Client: The target is small ribosomal subunit protein uS8 from Mycoplasmoides gallisepticum: MHFDPVADIITKINNANRAKIVELQTEASKLKVAILNILLNEGYIRGYEIYDNKEKTKSILKIKLKFDENRVSSLNGIKQISKPGLRIYVSAEKLPKVLNGLGIAIVSTNEGLMTDKLARAKKIGGEVLAYVW

The starting design is a 65-residue minibinder: QPPQLTEEQQERLVRQLDRDMDAIEREFRAAGGKSREDQERYNADMLAALARFAQAIKEQLEANQ

Backbone model:
Amino acid sequence: MHFDPVADIITKINNANRAKIVELQTEASKLKVAILNILLNEGYIRGYEIYDNKEKTKSILKIKLKFDENRVSSLNGIKQISKPGLRIYVSAEKLPKVLNGLGIAIVSTNEGLMTDKLARAKKIGGEVLAYVW
Amino acid sequence: QPPQLTEEQQERLVRQLDRDMDAIEREFRAAGGKSREDQERYNADMLAALARFAQAIKEQLEANQ
Repeated sequence: MHFDPVADIITKINNANRAKIVELQTEASKLKVAILNILLNEGYIRGYEIYDNKEKTKSILKIKLKFDENRVSSLNGIKQISKPGLRIYVSAEKLPKVLNGLGIAIVSTNEGLMTDKLARAKKIGGEVLAYVW
Repeated sequence: QPPQLTEEQQERLVRQLDRDMDAIEREFRAAGGKSREDQERYNADMLAALARFAQAIKEQLEANQ
């Protein structure tokens, strides 16, 4: 069990994606939901659902990955960038040059989690949580 | 059909990024990891590693065409 929710969801997505498994589960958190909303809005996943476990002691995210008819994933890869104790902060201007043509960066800003494109449009910087392509 | 990375190509490129990030982390911790200068160096090195990763993917996709 990871004590880093970003690492936890990223690892599970990568493992399921490599194995061509269309659904995966993880413990819910507000941070994970925010990440999933970005992935959904950008077309990398099909969707997700939240429900309680049998004991009603915790909430579970059921994440549906997106594969086409040739079993090619809409998500090629996702990589954690910032880790506990090793944070990476960038200005909005630097993000577009690094990611041009590859996908998106998920950026944690004082206005919430957003893509690098939206952060640039708002002219705010933040912490780079992950790259997605 | 659009060009894509093979699983082997992607794993190789991600492993290189992992090695770069691990080396930068080791350098950051060896320097103490407390000062503004240490943090700024760490950020700069990580951004450069990410830029190299992005460029390597772009070059591999072009080669796969």

What does the site look like?

Consultant: Every structure and effect here is computed rather than measured. Two binder helices lie across the target's strands and loops. On the first, Q10 hydrogen-bonds to target N76 and W133, V14 touches W133, D18 and M21 meet target K79, and E25 and F28 rest on target L86. On the second, Y42, N43, M46, L47 and L50 cover target L86, I88, V90, I81 and Y131, while F53 and I57 gather around target W133.

Client: What does M46T do in the binder's second helix?

Consultant: Computed binding goes up sharply. Threonine sits against target I88 just as methionine does, but contacts appear farther along: binder L47 reaches target I88, A51 meets target V98, and Q55 hydrogen-bonds to target N100. The shorter side chain probably lets the helix settle closer. This variant becomes the parent sequence, the running best on which mutations are made and judged.

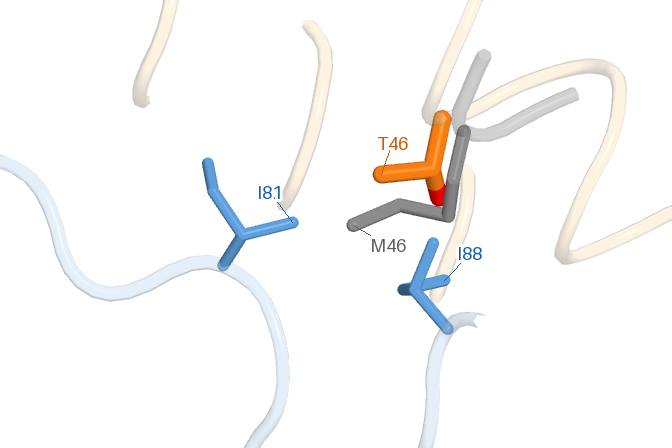
M46T beside target I81 and I88, with the old side chain gray, the new one orange and target residues blue. The close-ups each come from a single predicted structure, whose polar contacts are dashed; a bond that most other predictions lack is treated as absent in the text.

Client: What about E25L with A51W, one in each helix?

Consultant: That pair sends computed binding far down. Leucine keeps E25's contact with target L86 but gives up the salt bridge it makes to target K83. Tryptophan loses alanine's contact with target V98 and finds no lasting partner. The lost charge, the added bulk or both could be responsible.

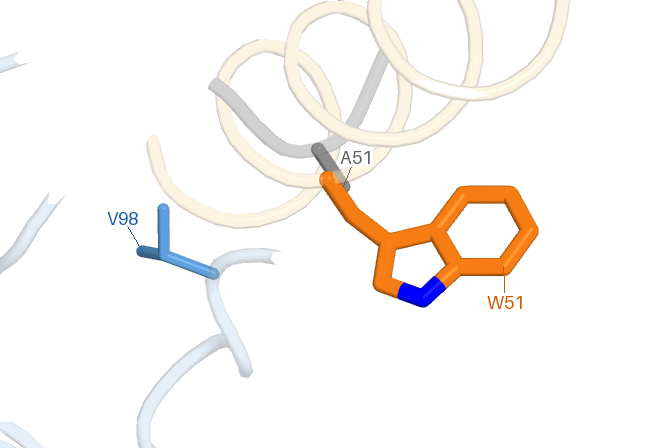
A51W with target V98.

Client: And Q4R, in the loop before the first helix?

Consultant: Computed binding is essentially unchanged. Both side chains touch target V72, and arginine adds a hydrogen bond to the backbone of target S73. A bond from a presumably mobile loop may be worth little, and the parent sequence keeps Q4.

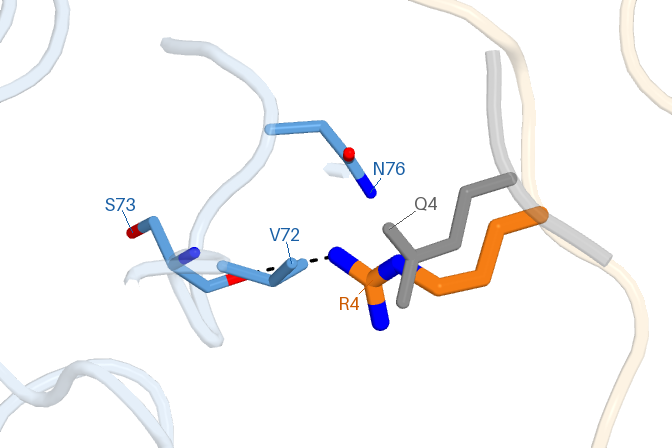
Q4R near target V72, S73 and N76.

Client: How does N43S fare in the second helix?

Consultant: It brings computed binding down. Asparagine rests against target I88, whereas serine only grazes target R87, I88 and Y89. Binder L47 also loses target I88, and Q55 its bond to target N100. Serine may be too short to steady the helix on this strand.

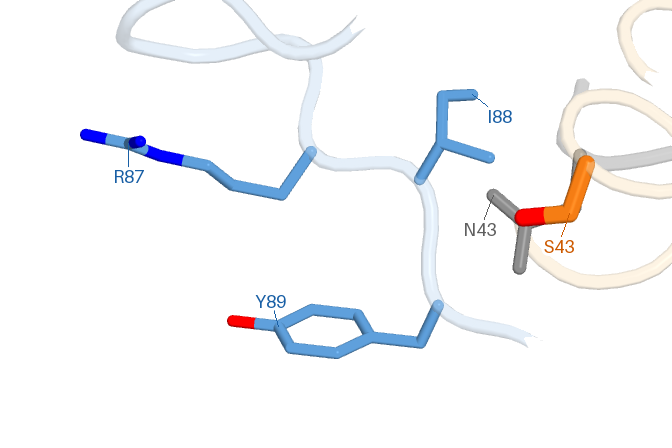
N43S alongside target R87, I88 and Y89.

Client: What happens with M21V in the first helix?

Consultant: Computed binding goes down. Methionine lies against target K79 and I81, while valine loses both and merely brushes target K83. Both residues are hydrophobic, so the likely difference is the reach of methionine's long, flexible chain.

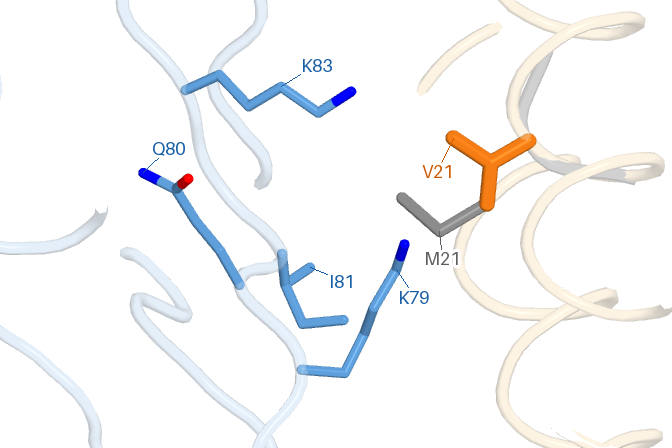
M21V with target K79, Q80, I81 and K83.

Client: Suppose the second helix takes N43Q and A51M together?

Consultant: Computed binding falls steeply. In the parent sequence, N43 touches target I88 and A51 touches target V98. The variant cannot be placed reliably on the target, so there are no new contacts to interpret. Both side chains grow, making crowding plausible, but neither can be singled out.

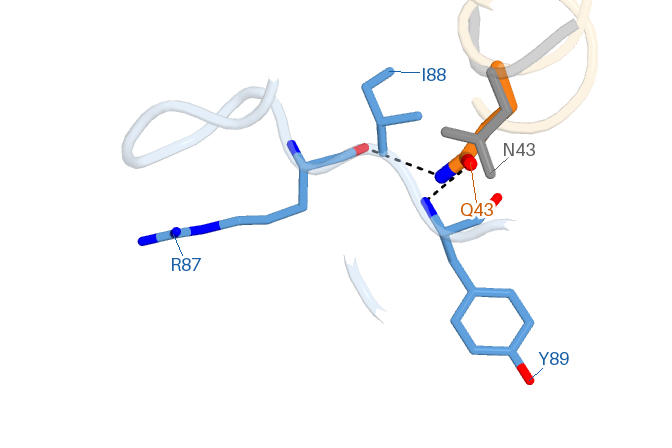
N43Q with target R87, I88 and Y89.

Client: What about L50F with A54G, a turn apart on that helix?

Consultant: Computed binding goes down a long way. L50 touches target I81, V98, L99 and Y131; phenylalanine keeps I81 and Y131 but trades the others for target K79. Glycine removes the methyl group resting on target L99, and binder A51 loses target V98. Glycine also tends to loosen helices, though the two mutations' effects cannot be separated.

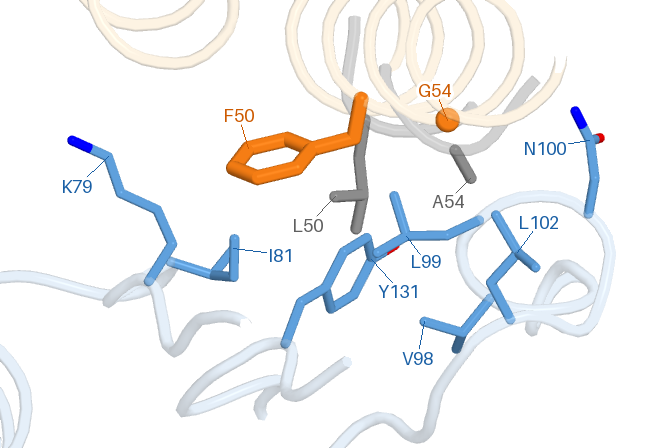
L50F and A54G among target K79, I81, V98, L99, N100, L102 and Y131.

Client: And N43M by itself?

Consultant: This variant lowers computed binding. Methionine still contacts target I88, but binder Q10, L47 and A51 lose their packing against target N76, V90 and V98, respectively. A hydrophobic residue looks a natural partner for isoleucine, yet this one seems to disturb the fit elsewhere.

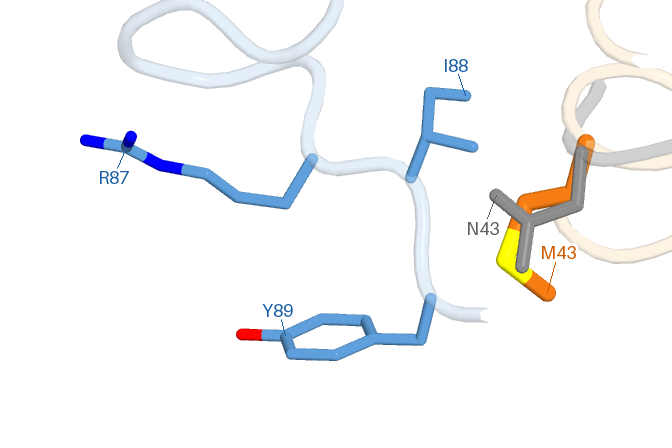
N43M next to target R87, I88 and Y89.

Client: What does A54E do?

Consultant: It causes a large drop in computed binding. Alanine nestles against target L99, while the glutamate variant has no dependable bound arrangement. Contacts therefore cannot explain the result, although a larger, charged group would probably sit poorly so close to leucine.

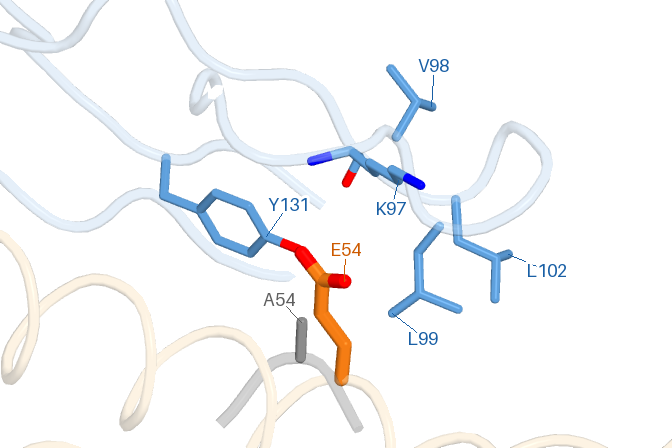
A54E with target K97, V98, L99, L102 and Y131.

Client: How about Q4H in the loop with Q10N in the first helix?

Consultant: Computed binding goes up, and both mutations join M46T in the parent sequence. Histidine has only a faint version of Q4's contact with target V72. Asparagine keeps Q10's hydrogen bonds to the target's N76 backbone and W133, though it no longer lies against that ring. A shorter amide might make the same bonds with less freedom to lose, but no new contact explains the gain, and neither mutation can take sole credit.

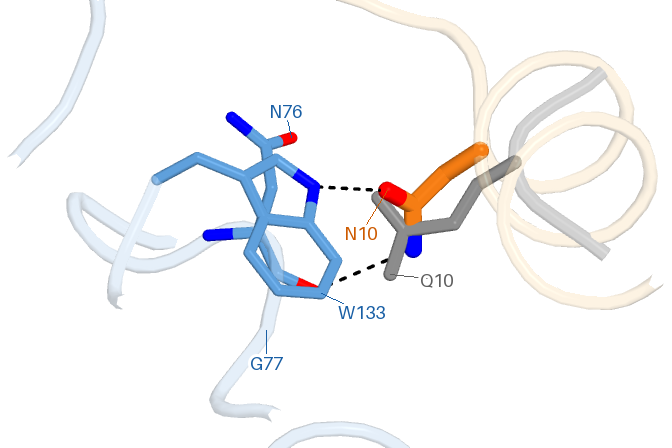
Q10N beside target N76, G77 and W133.

Client: What follows from L5N in the loop together with N10I?

Consultant: Computed binding drops heavily. L5 leans on target N76, whereas asparagine there holds no consistent contact. At binder position 10, isoleucine's side chain cannot hydrogen-bond, and the links to target N76 and W133 vanish. Binder Q55 also loses its bond to target N100. Both mutations plausibly loosen this end of the interface.

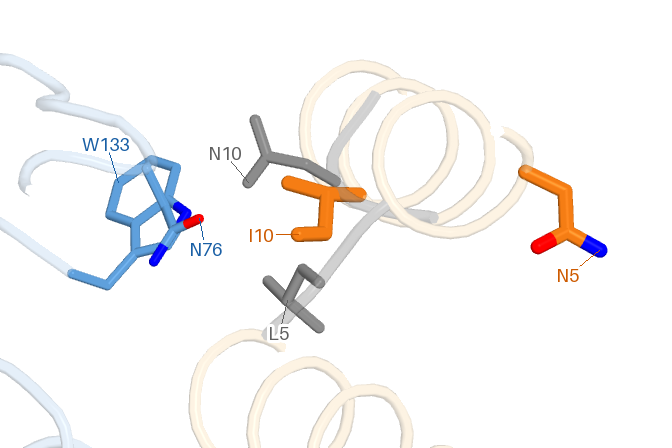
N10I and L5N with target N76 and W133.

Client: And F53Y, in the second helix?

Consultant: Computed binding goes down sharply. Phenylalanine touches target Y131 and W133; tyrosine keeps only W133, and the binder shifts. Binder L17, T46 and L47 pick up target W133, Y131 and P96, respectively, but N10 loses both hydrogen bonds and V14 leaves target W133. The added hydroxyl apparently fits badly among these rings, and the new contacts do not compensate.

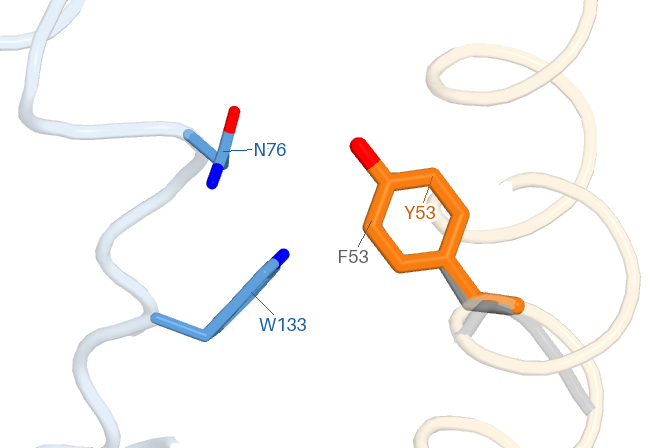
F53Y with target N76 and W133, the old binder laid onto the new pose.

Client: What about A54Y, the next position along?

Consultant: Here computed binding is much lower. Tyrosine retains alanine's contact with target L99, adds target Y131 and hydrogen-bonds to the backbone of target I104. However, binder L50 and A51 both lose target V98, and Q55 loses target N100. The ring may wedge the helix away, making contacts at its neighbours' expense.

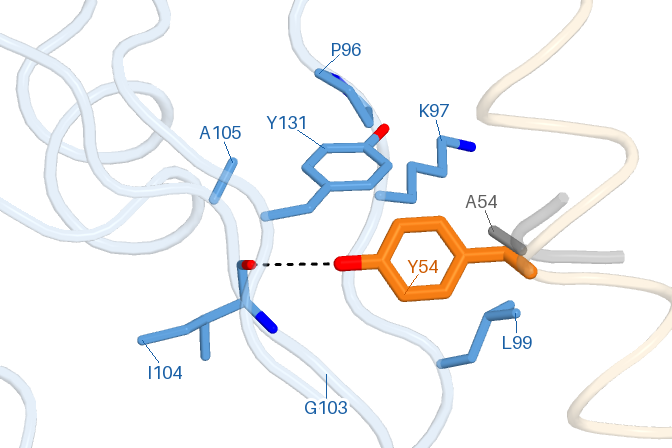
A54Y among target P96, K97, L99, G103, I104, A105 and Y131.

Client: What if E25A accompanies F53Y?

Consultant: Computed binding lands far below that of the parent sequence. There, E25 engages target K83 and L86, and F53 meets target Y131 and W133, but this variant has no trustworthy placement to compare. F53Y is very costly alone, so the share due to removing the acid is unclear.

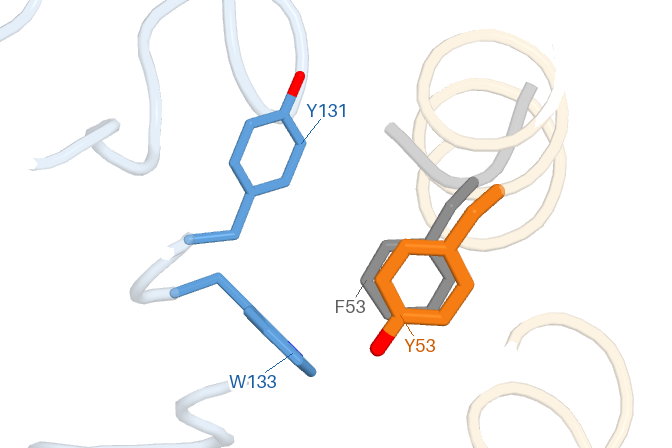
F53Y beside target Y131 and W133.

Client: How does E7Q do, early in the first helix?

Consultant: Computed binding stays about level. Glutamate forms a salt bridge with target K20, while neutral glutamine only skims target R18 and K20. This charge pair probably contributes little, as is common where water competes at an interface's edge. The parent sequence keeps E7.

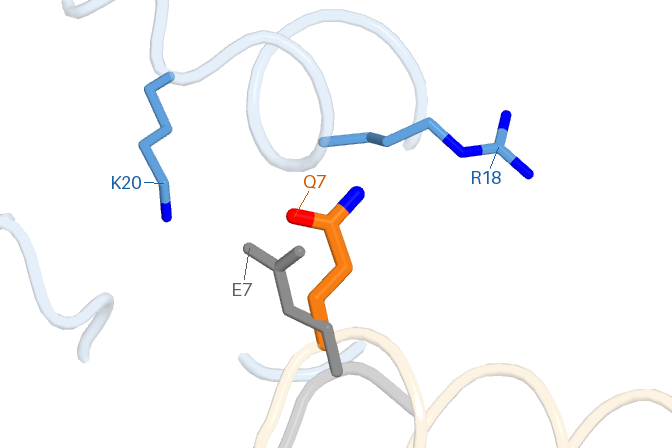
E7Q near target R18 and K20.

Client: And Y42L in the second helix?

Consultant: Computed binding goes up, and the mutation enters the parent sequence. Leucine covers target L86 and I88, as tyrosine does. Binder R29 gains a hydrogen bond to the backbone of target G85 and Q39 meets target Y89, although N43 loses target I88 and L50 loses target V98. A smaller hydrophobic group may serve the same patch while letting its neighbours approach.

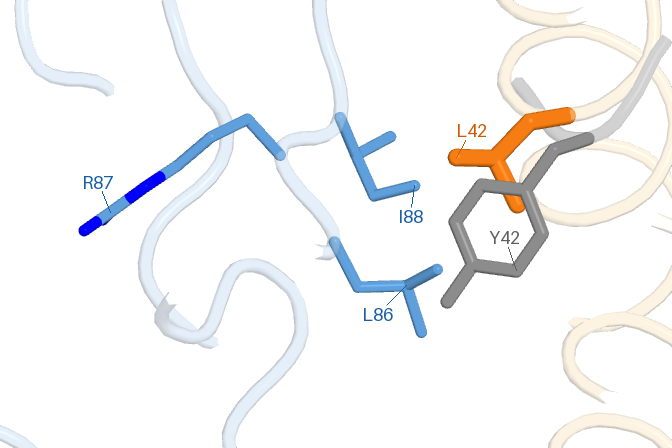
Y42L with target L86, R87 and I88.

Client: Which variant comes out best overall?

Consultant: The one carrying Q4H, Q10N, Y42L and M46T, with a confidently modelled interface and computed binding far above the start: QPPHLTEEQNERLVRQLDRDMDAIEREFRAAGGKSREDQERLNADTLAALARFAQAIKEQLEANQ

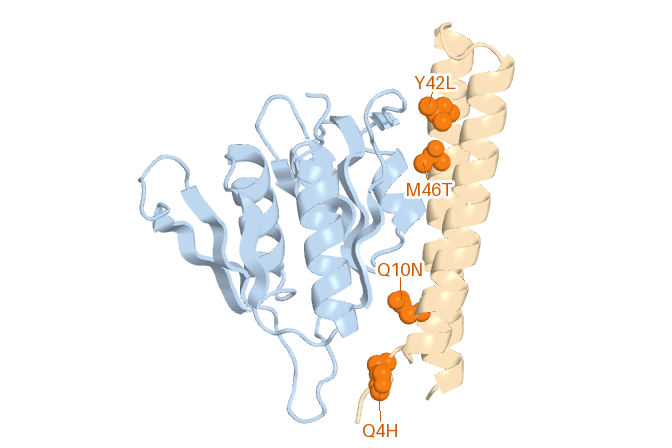
The whole final complex, with the target pale blue, the binder pale orange and side chains that differ from the start as orange spheres.

Client: So what does this target want from a binder?

Consultant: The predictions favor a hydrophobic face with closely matched side-chain sizes. Compact residues suit binder positions 42 and 46: leucine over target L86 and I88, and above all threonine against I88. Binder M21 supplies reach toward target K79 and I81, while F53 offers a nonpolar ring to target Y131 and W133. Binder A54 appears to need to stay small beside target L99. Keeping binder L50, A51 and the E25 salt bridge to target K83 is also favored, though that evidence comes only from paired mutations.

Around this face, the predictions favor short amides: binder N10 bonding to target N76 and W133, and N43 to the backbone of target Y89. Binder positions 4 and 7 seem more forgiving. They disfavor a hydroxyl on the ring at binder position 53, bulk or negative charge at 54, valine at 21, serine or methionine at 43, and probably large residues at 51 or a nonpolar one at 10. Extra contacts at one position appear to help little if they unseat the rest of the helix.